# Reading an antibody interface on a DUF1508 protein

The binder covers a surface made mostly of β-strands on a DUF1508 domain-containing protein from Nostocaceae. The strands display several lysines and a tryptophan, and an adjoining loop presents a phenylalanine and a leucine. All structures and binding effects described here are computed, not measured.

Target sequence: MKEYKTKHGGYKIETTELPDGAVDVHVGKQSFLKTTWASPSTKTFNNHTQAVSHAKNAIDNGEIDSVF

Starting antibody Fv: VH: QVQLVQSGAEVKKPGASVKVSCKASGYTFTKYDIHWVRQAPGQGLEWMGRIIPKDGEAKYAPRLQDRVTMTRDTSTSTVYMELSSLRSEDTAVYYCAREGDDGELYWGQGTTVTVSS VL: DVVMTQSPLSLPVTLGQPASISCKSSQSLLDDFGITYLNWFQQRPGQSPRRLIYEASNRASGVPDRFSGSGSGTDFTLKISRVEAEDVGVYYCMQAKFSPGTFGQGTRLEIK

Predicted structure:
């Protein structure tokens, strides 16, 4: 699976498998006409499940607010 | 508390320009986009554009992009909307708005611009 | 531009009775994330607009639970379960998926 898309807590979550098999993650927030994207982590993940779990925790804990 | 306070009513002739200000307070000015929406008398709402105060980047509705300019001054936490080559159909109440984190919107009080001969 | 069409345009209602407003978009407002970019706004006489509903069915903070939104794709409904005097005003649907964001014509709700 090259890409995975889901939503959580009013945010979009997109994970992407990189060429080396690592998984990157971005969190997006839609306003009137623009989605602003940010990374909740400086690191990549072993799989999509771990990447999504990290993003959900960052959203739930309010940590994502500091990157927007 | 978040507040958006707009400049006062304007009366203009066709062909002139108008510049409406929107002063923000109660939050970190550069953190949130500001949108402009107008409403002609007895009519619905029209989105005009938005500005990102952090860098001044703006996006305009295609129908207005040749006549509208949005700017900001971070030292005064103020955004500006300028509409040039005014026509009678530009008569409207002009609103600035900021989107909140929980689905709410914060609106300015509105600025009436009247374009008449 | 995406066309938003509301019906009815005028809605007289008796206090305490339900009200229903329809909105149709010329394009689907559903994205790949399963999010539907349909807003409902209320404008009371002499006031700035207020967002009631975002993402088709989510009530904005401070909005009473007698307001509910439903629908997906192109067909949407705003319902008021029991209309109160303070609900008088004009209601607009608005799409936020495509640039430029566009509004319906408005539905004027009045107490008869």
């Amino acid at each position: 699976m090259k890409e995975y898309k889901t939503k959580h807590g009013g945010y979009k979550i997109e994970t992407t498998e990189l060429p080396d098999g690592a998984v990157d993650v971005h969190v997006g927030k839609q306003s009137f006409l623009k989605t602003t994207w940010a990374s909740p982590s400086t690191k990549t993940f072993n799989n999509h499940t771990q990447a999504v779990s990290h993003a959900k925790n960052a959203i739930d804990n309010g940590e994502i607010d500091s990157v927007f | 508390q978040v507040q958006l306070v707009q400049s006062g009513a304007e009366v203009k002739k066709p062909g002139a320009s108008v510049k409406v200000s929107c002063k923000a307070s109660g939050y970190t000015f550069t953190k949130y986009d500001i949108h402009w929406v107008r409403q002609a008398p007895g009519q619905g709402l029209e989105w005009m554009g938005r500005i990102i105060p952090k860098d001044g980047e703006a996006k305009y509705a295609p129908r207005l992009q040749d006549r509208v300019t949005m700017t900001r001054d971070t030292s005064t936490s103020t955004v500006y909307m300028e509409l040039s080559s005014l026509r009678s159909e530009d008569t409207a109440v002009y609103y600035c708005a900021r989107e909140g984190d929980d689905g709410e919107l914060y609106w300015g009080q509105g600025t009436t611009v009247t374009v008449s001969s | 531009d995406v066309v938003m069409t509301q019906s009815p345009l005028s809605l007289p209602v008796t206090l305490g009775q339900p009200a229903s407003i329809s909105c149709k978009s010329s394009q689907s407002l559903l994205d790949d994330f399963g999010i539907t970019y349909l807003n409902w706004f209320q404008q009371r006489p002499g006031q700035s607009p207020r967002r009631l509903i975002y993402e088709a069915s989510n009530r904005a903070s401070g909005v009473p639970d007698r307001f509910s939104g439903s629908g997906s794709g192109t067909d949407f409904t705003l319902k008021i379960s029991r209309v109160e005097a303070e609900d008088v005003g004009v209601y607009y649907c608005m799409q936020a998926k495509f640039s430029p964001g566009t509004f319906g014509q408005g539905t004027r709700l009045e107490i008869k």

The prefixes H: and L: mark the binder's heavy and light chains, and residues without a prefix belong to the target. Numbering runs sequentially along each chain and follows no antibody scheme. Each variant is compared with the baseline, meaning the best design so far.

## 1. Glutamine in place of L:Asp31

The L:Gln31 form of the binder is predicted to grip the target less tightly. The original aspartate, in the binding loop CDR-L1, forms a salt bridge with Lys12. Glutamine is polar but neutral, so the missing charge is a likely cause, although the variant yields no reliable structure to check.

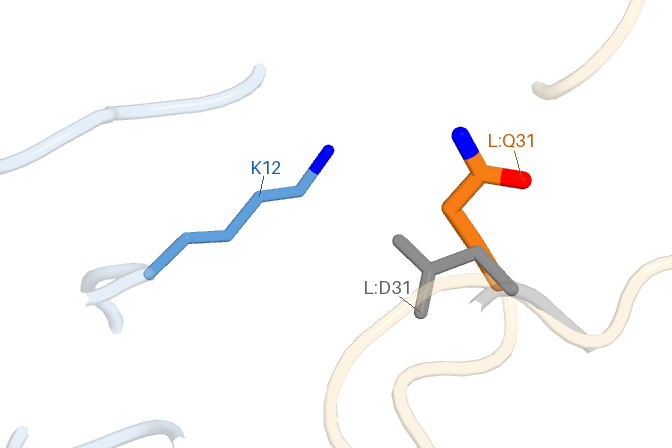
Glutamine in place of L:Asp31, overlaid on the baseline pose near Lys12, with the old side chain gray, the new one orange and the target blue. Only one of the repeated predictions is pictured each time, with dashes for its possible hydrogen bonds; the discussion ignores those that don't recur across predictions.

## 2. Glutamine in place of L:Asp32

When introduced into this binder, glutamine in place of L:Asp32 impairs predicted binding. This neighboring aspartate pairs with a different lysine, Lys5. The variant cannot be placed with confidence, but an amide is probably a poor substitute for that charge pairing.

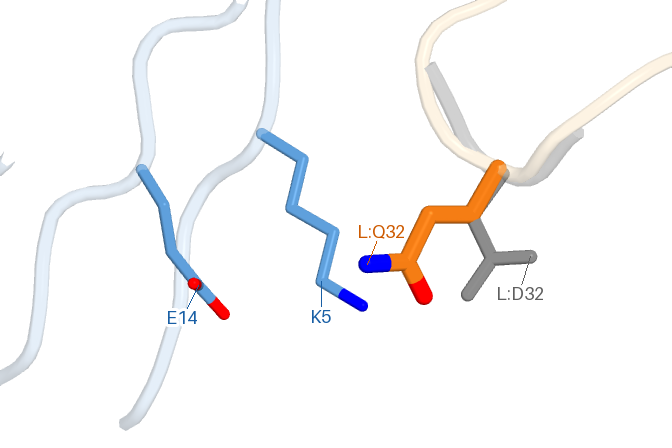
Glutamine in place of L:Asp32, overlaid on the baseline pose near Lys5 and Glu14.

## 3. Glycine in place of L:Ala96

When glycine is introduced at this CDR-L3 position, the modelled complex is weaker. The alanine rests against Phe32, and its backbone hydrogen-bonds to Gln30. Glycine removes the methyl group and frees the backbone. Either could hurt, and the variant's pose is too uncertain to say which.

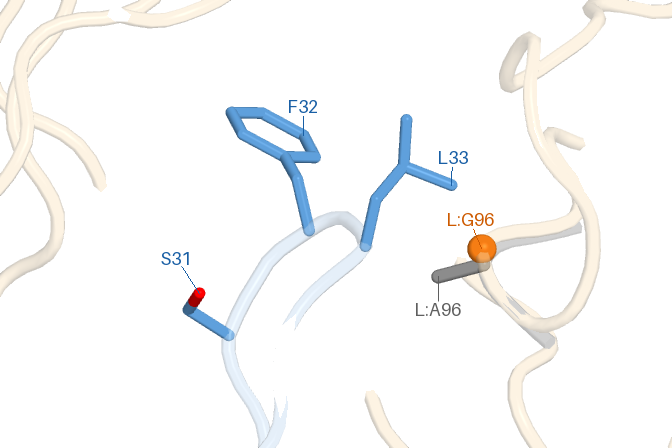
Glycine in place of L:Ala96, overlaid on the baseline pose near Ser31, Phe32 and Leu33.

## 4. Isoleucine in place of L:Ser99

Following this CDR-L3 change, the complex shows greatly improved predicted binding, and the variant becomes the baseline. Serine only grazes Leu33, and so does isoleucine. Elsewhere, H:Glu99 gains contact with Phe32 and L:Ala96 with Leu33, while H:Leu105 loses touch with Phe32. A hydrophobic side chain may suit the surroundings of Leu33, but the contacts do not explain so large a gain.

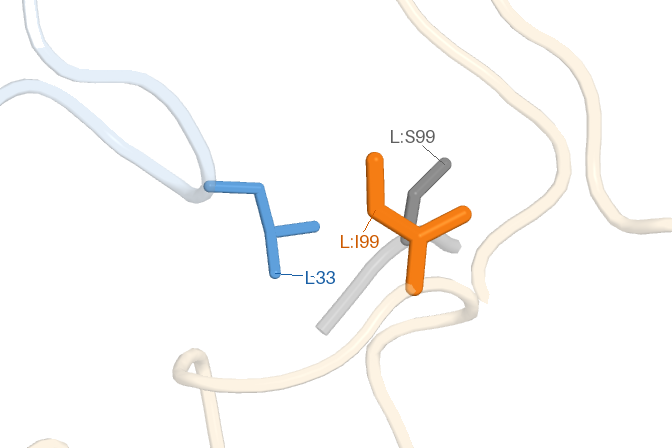
Isoleucine in place of L:Ser99, with Leu33.

## 5. Glutamine in place of H:Asp33

Once it carries glutamine at this CDR-H1 position, the binder is expected to bind much more loosely. The aspartate makes a salt bridge with Lys34, and no dependable pose emerges without it. This suggests that the heavy chain also relies on an acid meeting a target lysine.

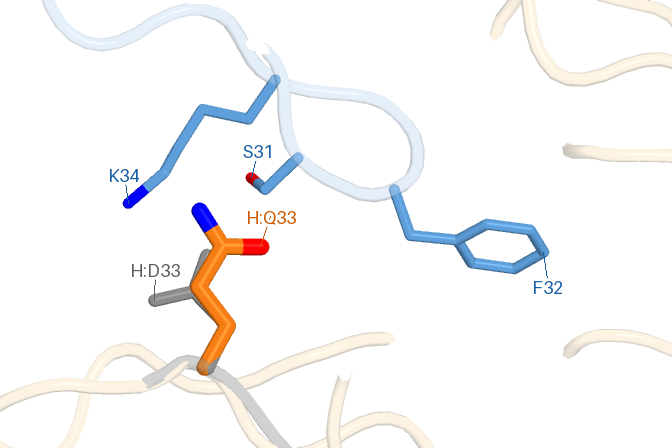
Glutamine in place of H:Asp33, overlaid on the baseline pose near Ser31, Phe32 and Lys34.

## 6. Glutamine in place of L:Asp32

Relative to the baseline, which now includes L:Ile99, this change makes the Fv a far poorer binder in the prediction. The aspartate still pairs with Lys5, and the variant's placement is again unresolved. The gain in CDR-L3 apparently does not make this salt bridge dispensable.

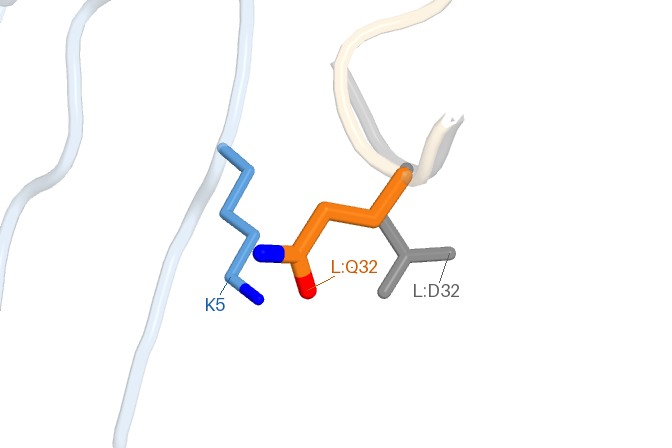
Glutamine in place of L:Asp32, overlaid on the baseline pose near Lys5.

## 7. Asparagine in place of L:Phe33

The L:Asn33 form is predicted to grip the target far less tightly. In CDR-L1, the phenylalanine ring lies across Lys5, Lys12, Glu14 and Trp37. Lysine and glutamate have hydrocarbon stems, so even a charged patch can offer a ring some nonpolar surface. Asparagine is probably too small and polar to cover it, though the variant has no trustworthy pose.

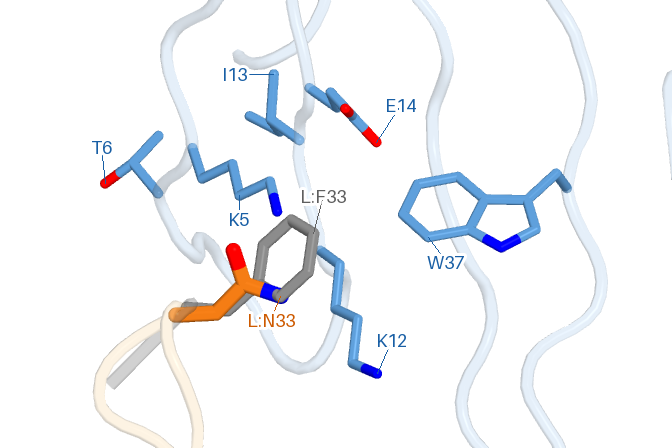
Asparagine in place of L:Phe33, overlaid on the baseline pose near Lys5, Thr6, Lys12, Ile13, Glu14 and Trp37.

## 8. Aspartate in place of L:Phe33

Introduced at the same position, aspartate impairs computed binding. Of the ring's partners it keeps only Trp37, which it touches and hydrogen-bonds to. The binder shifts, bringing H:Val37 to Phe32 and H:Glu99 to Gln30, but breaking the salt bridges from H:Asp33 to Lys34 and from L:Asp31 to Lys12. The ring seems to help position the whole interface.

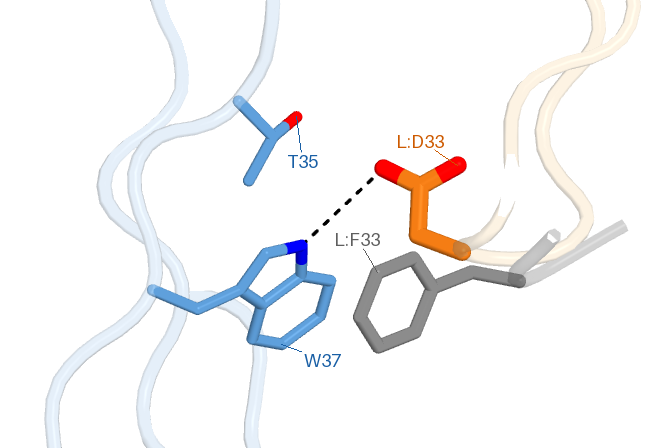
Aspartate in place of L:Phe33 near Thr35 and Trp37, with the baseline binder overlaid on the new pose.

## 9. Aspartate in place of H:Ile52

When aspartate is introduced at this CDR-H2 position, the predicted complex is tighter, and the change joins the baseline. Isoleucine leans against Lys34, whereas aspartate forms a salt bridge with it. H:Asp33 also settles against Lys34, and H:Arg50 gains a hydrogen bond to the backbone of Leu33. An acid is a natural partner for lysine, but the benefit could also come from removing the branched isoleucine and letting its neighbors adjust.

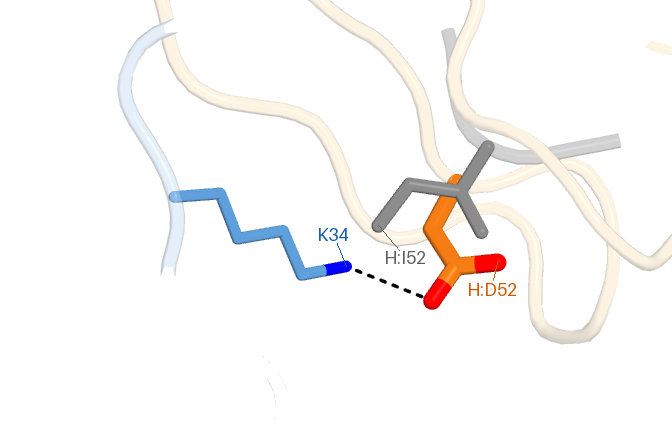
Aspartate in place of H:Ile52, with Lys34.

## 10. Aspartate in place of L:Phe33

Following this change to the updated baseline, the complex shows impaired binding in the model. The ring's footprint, which here includes Thr6 and Ile13, again shrinks to contact and hydrogen bonding with Trp37. The pose shifts, and H:Asp33 loses its salt bridge to Lys34. New contacts, such as H:His35 against Leu33, apparently do not compensate.

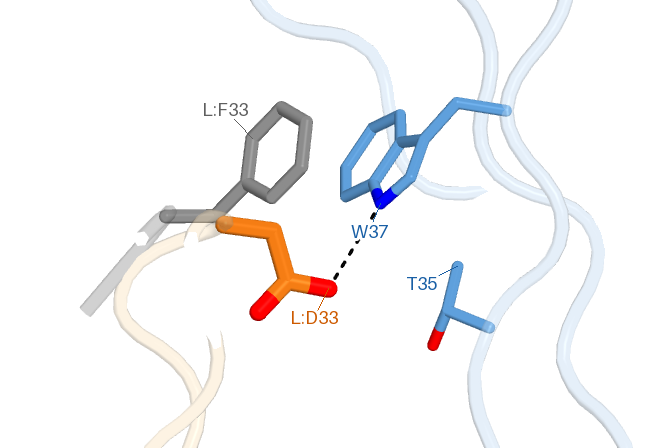
Aspartate in place of L:Phe33 near Thr35 and Trp37, with the baseline binder overlaid on the new pose.

## 11. Leucine in place of H:Glu99

Once leucine occupies this CDR-H3 position, the binder is predicted to hold the target more loosely. Both side chains lie against Ser31 and Phe32, but only glutamate hydrogen-bonds to the Phe32 backbone. That lost bond is the simplest explanation. The positive H:Arg50 also comes close to Lys34, which may add some repulsion.

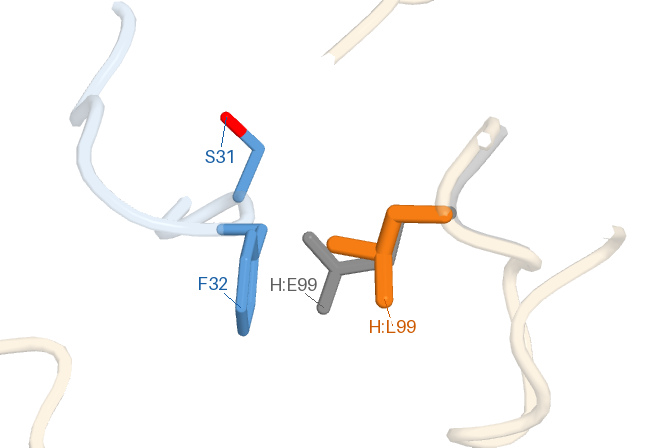
Leucine in place of H:Glu99, with Ser31 and Phe32.

## 12. Methionine in place of L:Asn39

Relative to the baseline, methionine at this CDR-L1 position gives a roughly equivalent binder in the prediction, so the asparagine stays. Methionine reaches Phe32, which asparagine hardly meets. However, the framework residue L:Phe41 loses its contact with that ring, and H:Asp33 sits less snugly against Lys34. The gains and losses may simply cancel.

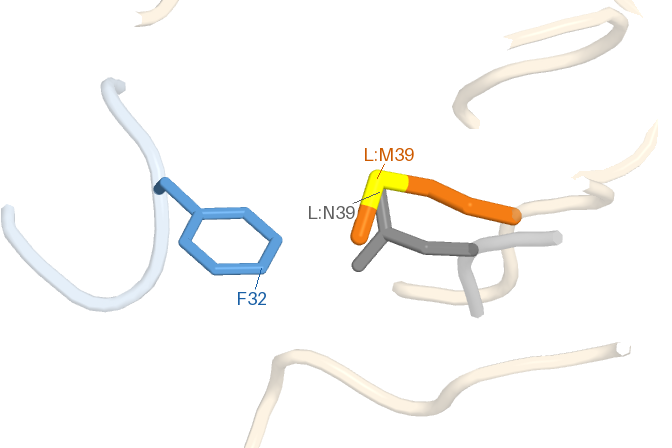
Methionine in place of L:Asn39, with Phe32.

## 13. Phenylalanine in place of H:Leu105

The H:Phe105 form is predicted to grip the target more tightly and becomes the baseline. The leucine it replaces in CDR-H3 has no consistent target contact, whereas the larger ring meets Phe32. L:Ala96 also gains contact with Phe32 and L:Ile99 with Leu33. Better enclosure of this hydrophobic loop plausibly outweighs the loss of a salt bridge between H:Asp101 and Lys29.

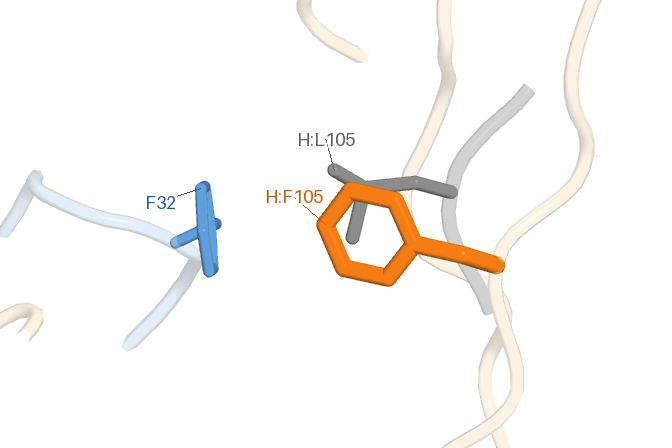
Phenylalanine in place of H:Leu105, with Phe32.

## 14. Asparagine in place of L:Phe33

When introduced into this baseline, asparagine severely impairs predicted binding. It touches Gly10 and hydrogen-bonds to its backbone, but keeps none of the ring's contacts across the strands. As with aspartate, a local polar bond seems unable to replace broad coverage.

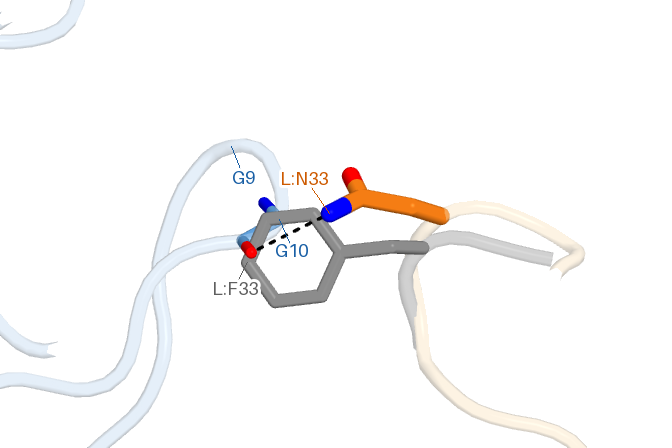
Asparagine in place of L:Phe33 near Gly9 and Gly10, with the baseline binder overlaid on the new pose.

## 15. Tyrosine in place of L:Asp31

When tyrosine is introduced here, the computed complex is much weaker. Tyrosine cannot reproduce the salt bridge to Lys12, and its bulk may be hard to fit, though the pose is uncertain. Glutamine also fares poorly at this position, which points to the lost charge as the common cause.

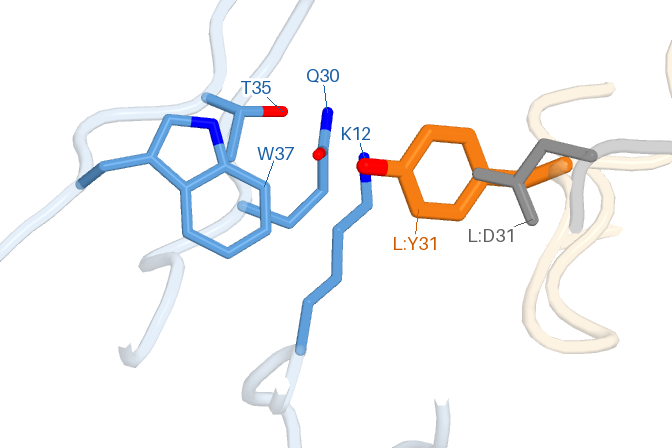
Tyrosine in place of L:Asp31, overlaid on the baseline pose near Lys12, Gln30, Thr35 and Trp37.

## 16. Leucine in place of H:Asp52

Following this change, predicted binding is about the same, and the baseline keeps its aspartate. Leucine gives up the salt bridge and only brushes Lys34. That bridge therefore looks dispensable here, and the gain in variant 9 cannot safely be credited to charge alone.

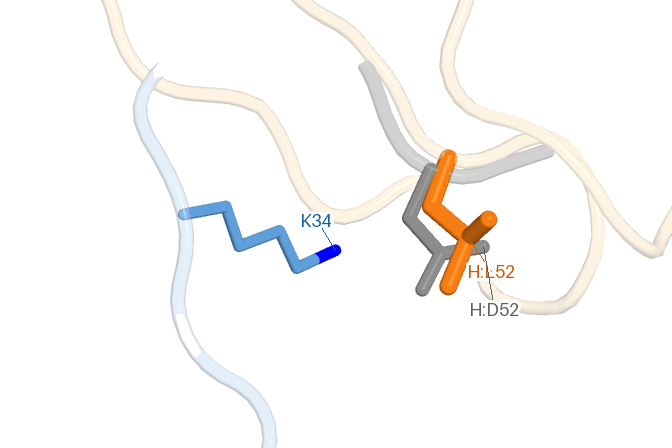
Leucine in place of H:Asp52, with Lys34.

## 17. Leucine in place of L:Tyr37

Once it carries leucine at this CDR-L1 position, the binder is expected to bind much as before, and the change is not kept. Leucine preserves the contact with Gln30 but loses tyrosine's hydrogen bond to Lys12. That bond may matter little, or new packing of L:Asp32 against Lys5 and L:Met94 against Leu33 may offset it.

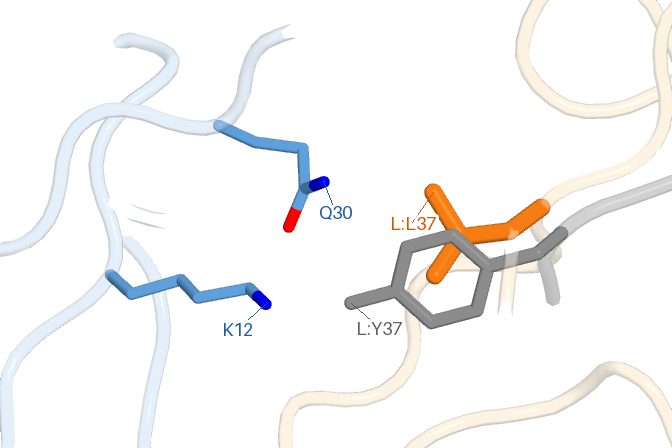
Leucine in place of L:Tyr37, with Lys12 and Gln30.

## The resulting design and what the target wants

The best design carries isoleucine in place of L:Ser99, aspartate in place of H:Ile52 and phenylalanine in place of H:Leu105. It is predicted to bind far better than the start, with a confidently modelled interface.

Final sequence: VH: QVQLVQSGAEVKKPGASVKVSCKASGYTFTKYDIHWVRQAPGQGLEWMGRIDPKDGEAKYAPRLQDRVTMTRDTSTSTVYMELSSLRSEDTAVYYCAREGDDGEFYWGQGTTVTVSS VL: DVVMTQSPLSLPVTLGQPASISCKSSQSLLDDFGITYLNWFQQRPGQSPRRLIYEASNRASGVPDRFSGSGSGTDFTLKISRVEAEDVGVYYCMQAKFIPGTFGQGTRLEIK

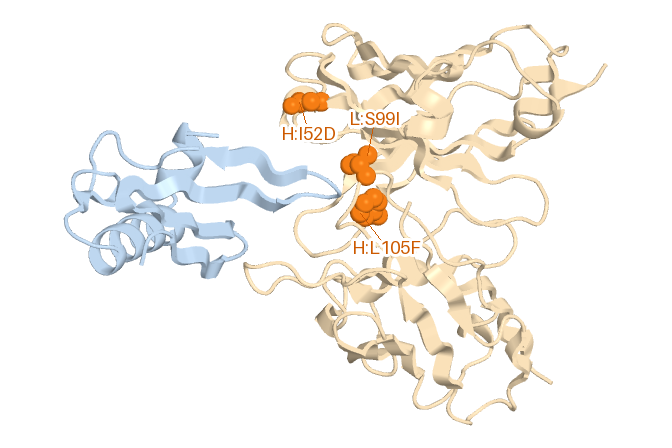
The whole final complex, with the target pale blue, the binder pale orange and the side chains that differ from the start as orange spheres.

The predictions favor acids facing the target's lysines: L:Asp31 for Lys12, L:Asp32 for Lys5 and H:Asp33 for Lys34. They also favor a broad aromatic ring, L:Phe33, lying across the strands. Around Phe32 and Leu33 they prefer a hydrophobic enclosure that includes H:Phe105, L:Ala96 and L:Ile99, with H:Glu99 hydrogen-bonding to the loop's backbone.

There is more latitude at H:52, where aspartate and leucine fare alike although isoleucine trails aspartate. Leucine at L:37 and methionine at L:39 are also tolerated. The changes to avoid, by these predictions, are neutralizing the aspartates at L:31, L:32 or H:33, trading L:Phe33 for a small polar residue, trimming L:Ala96 to glycine, and removing the polar end of H:Glu99.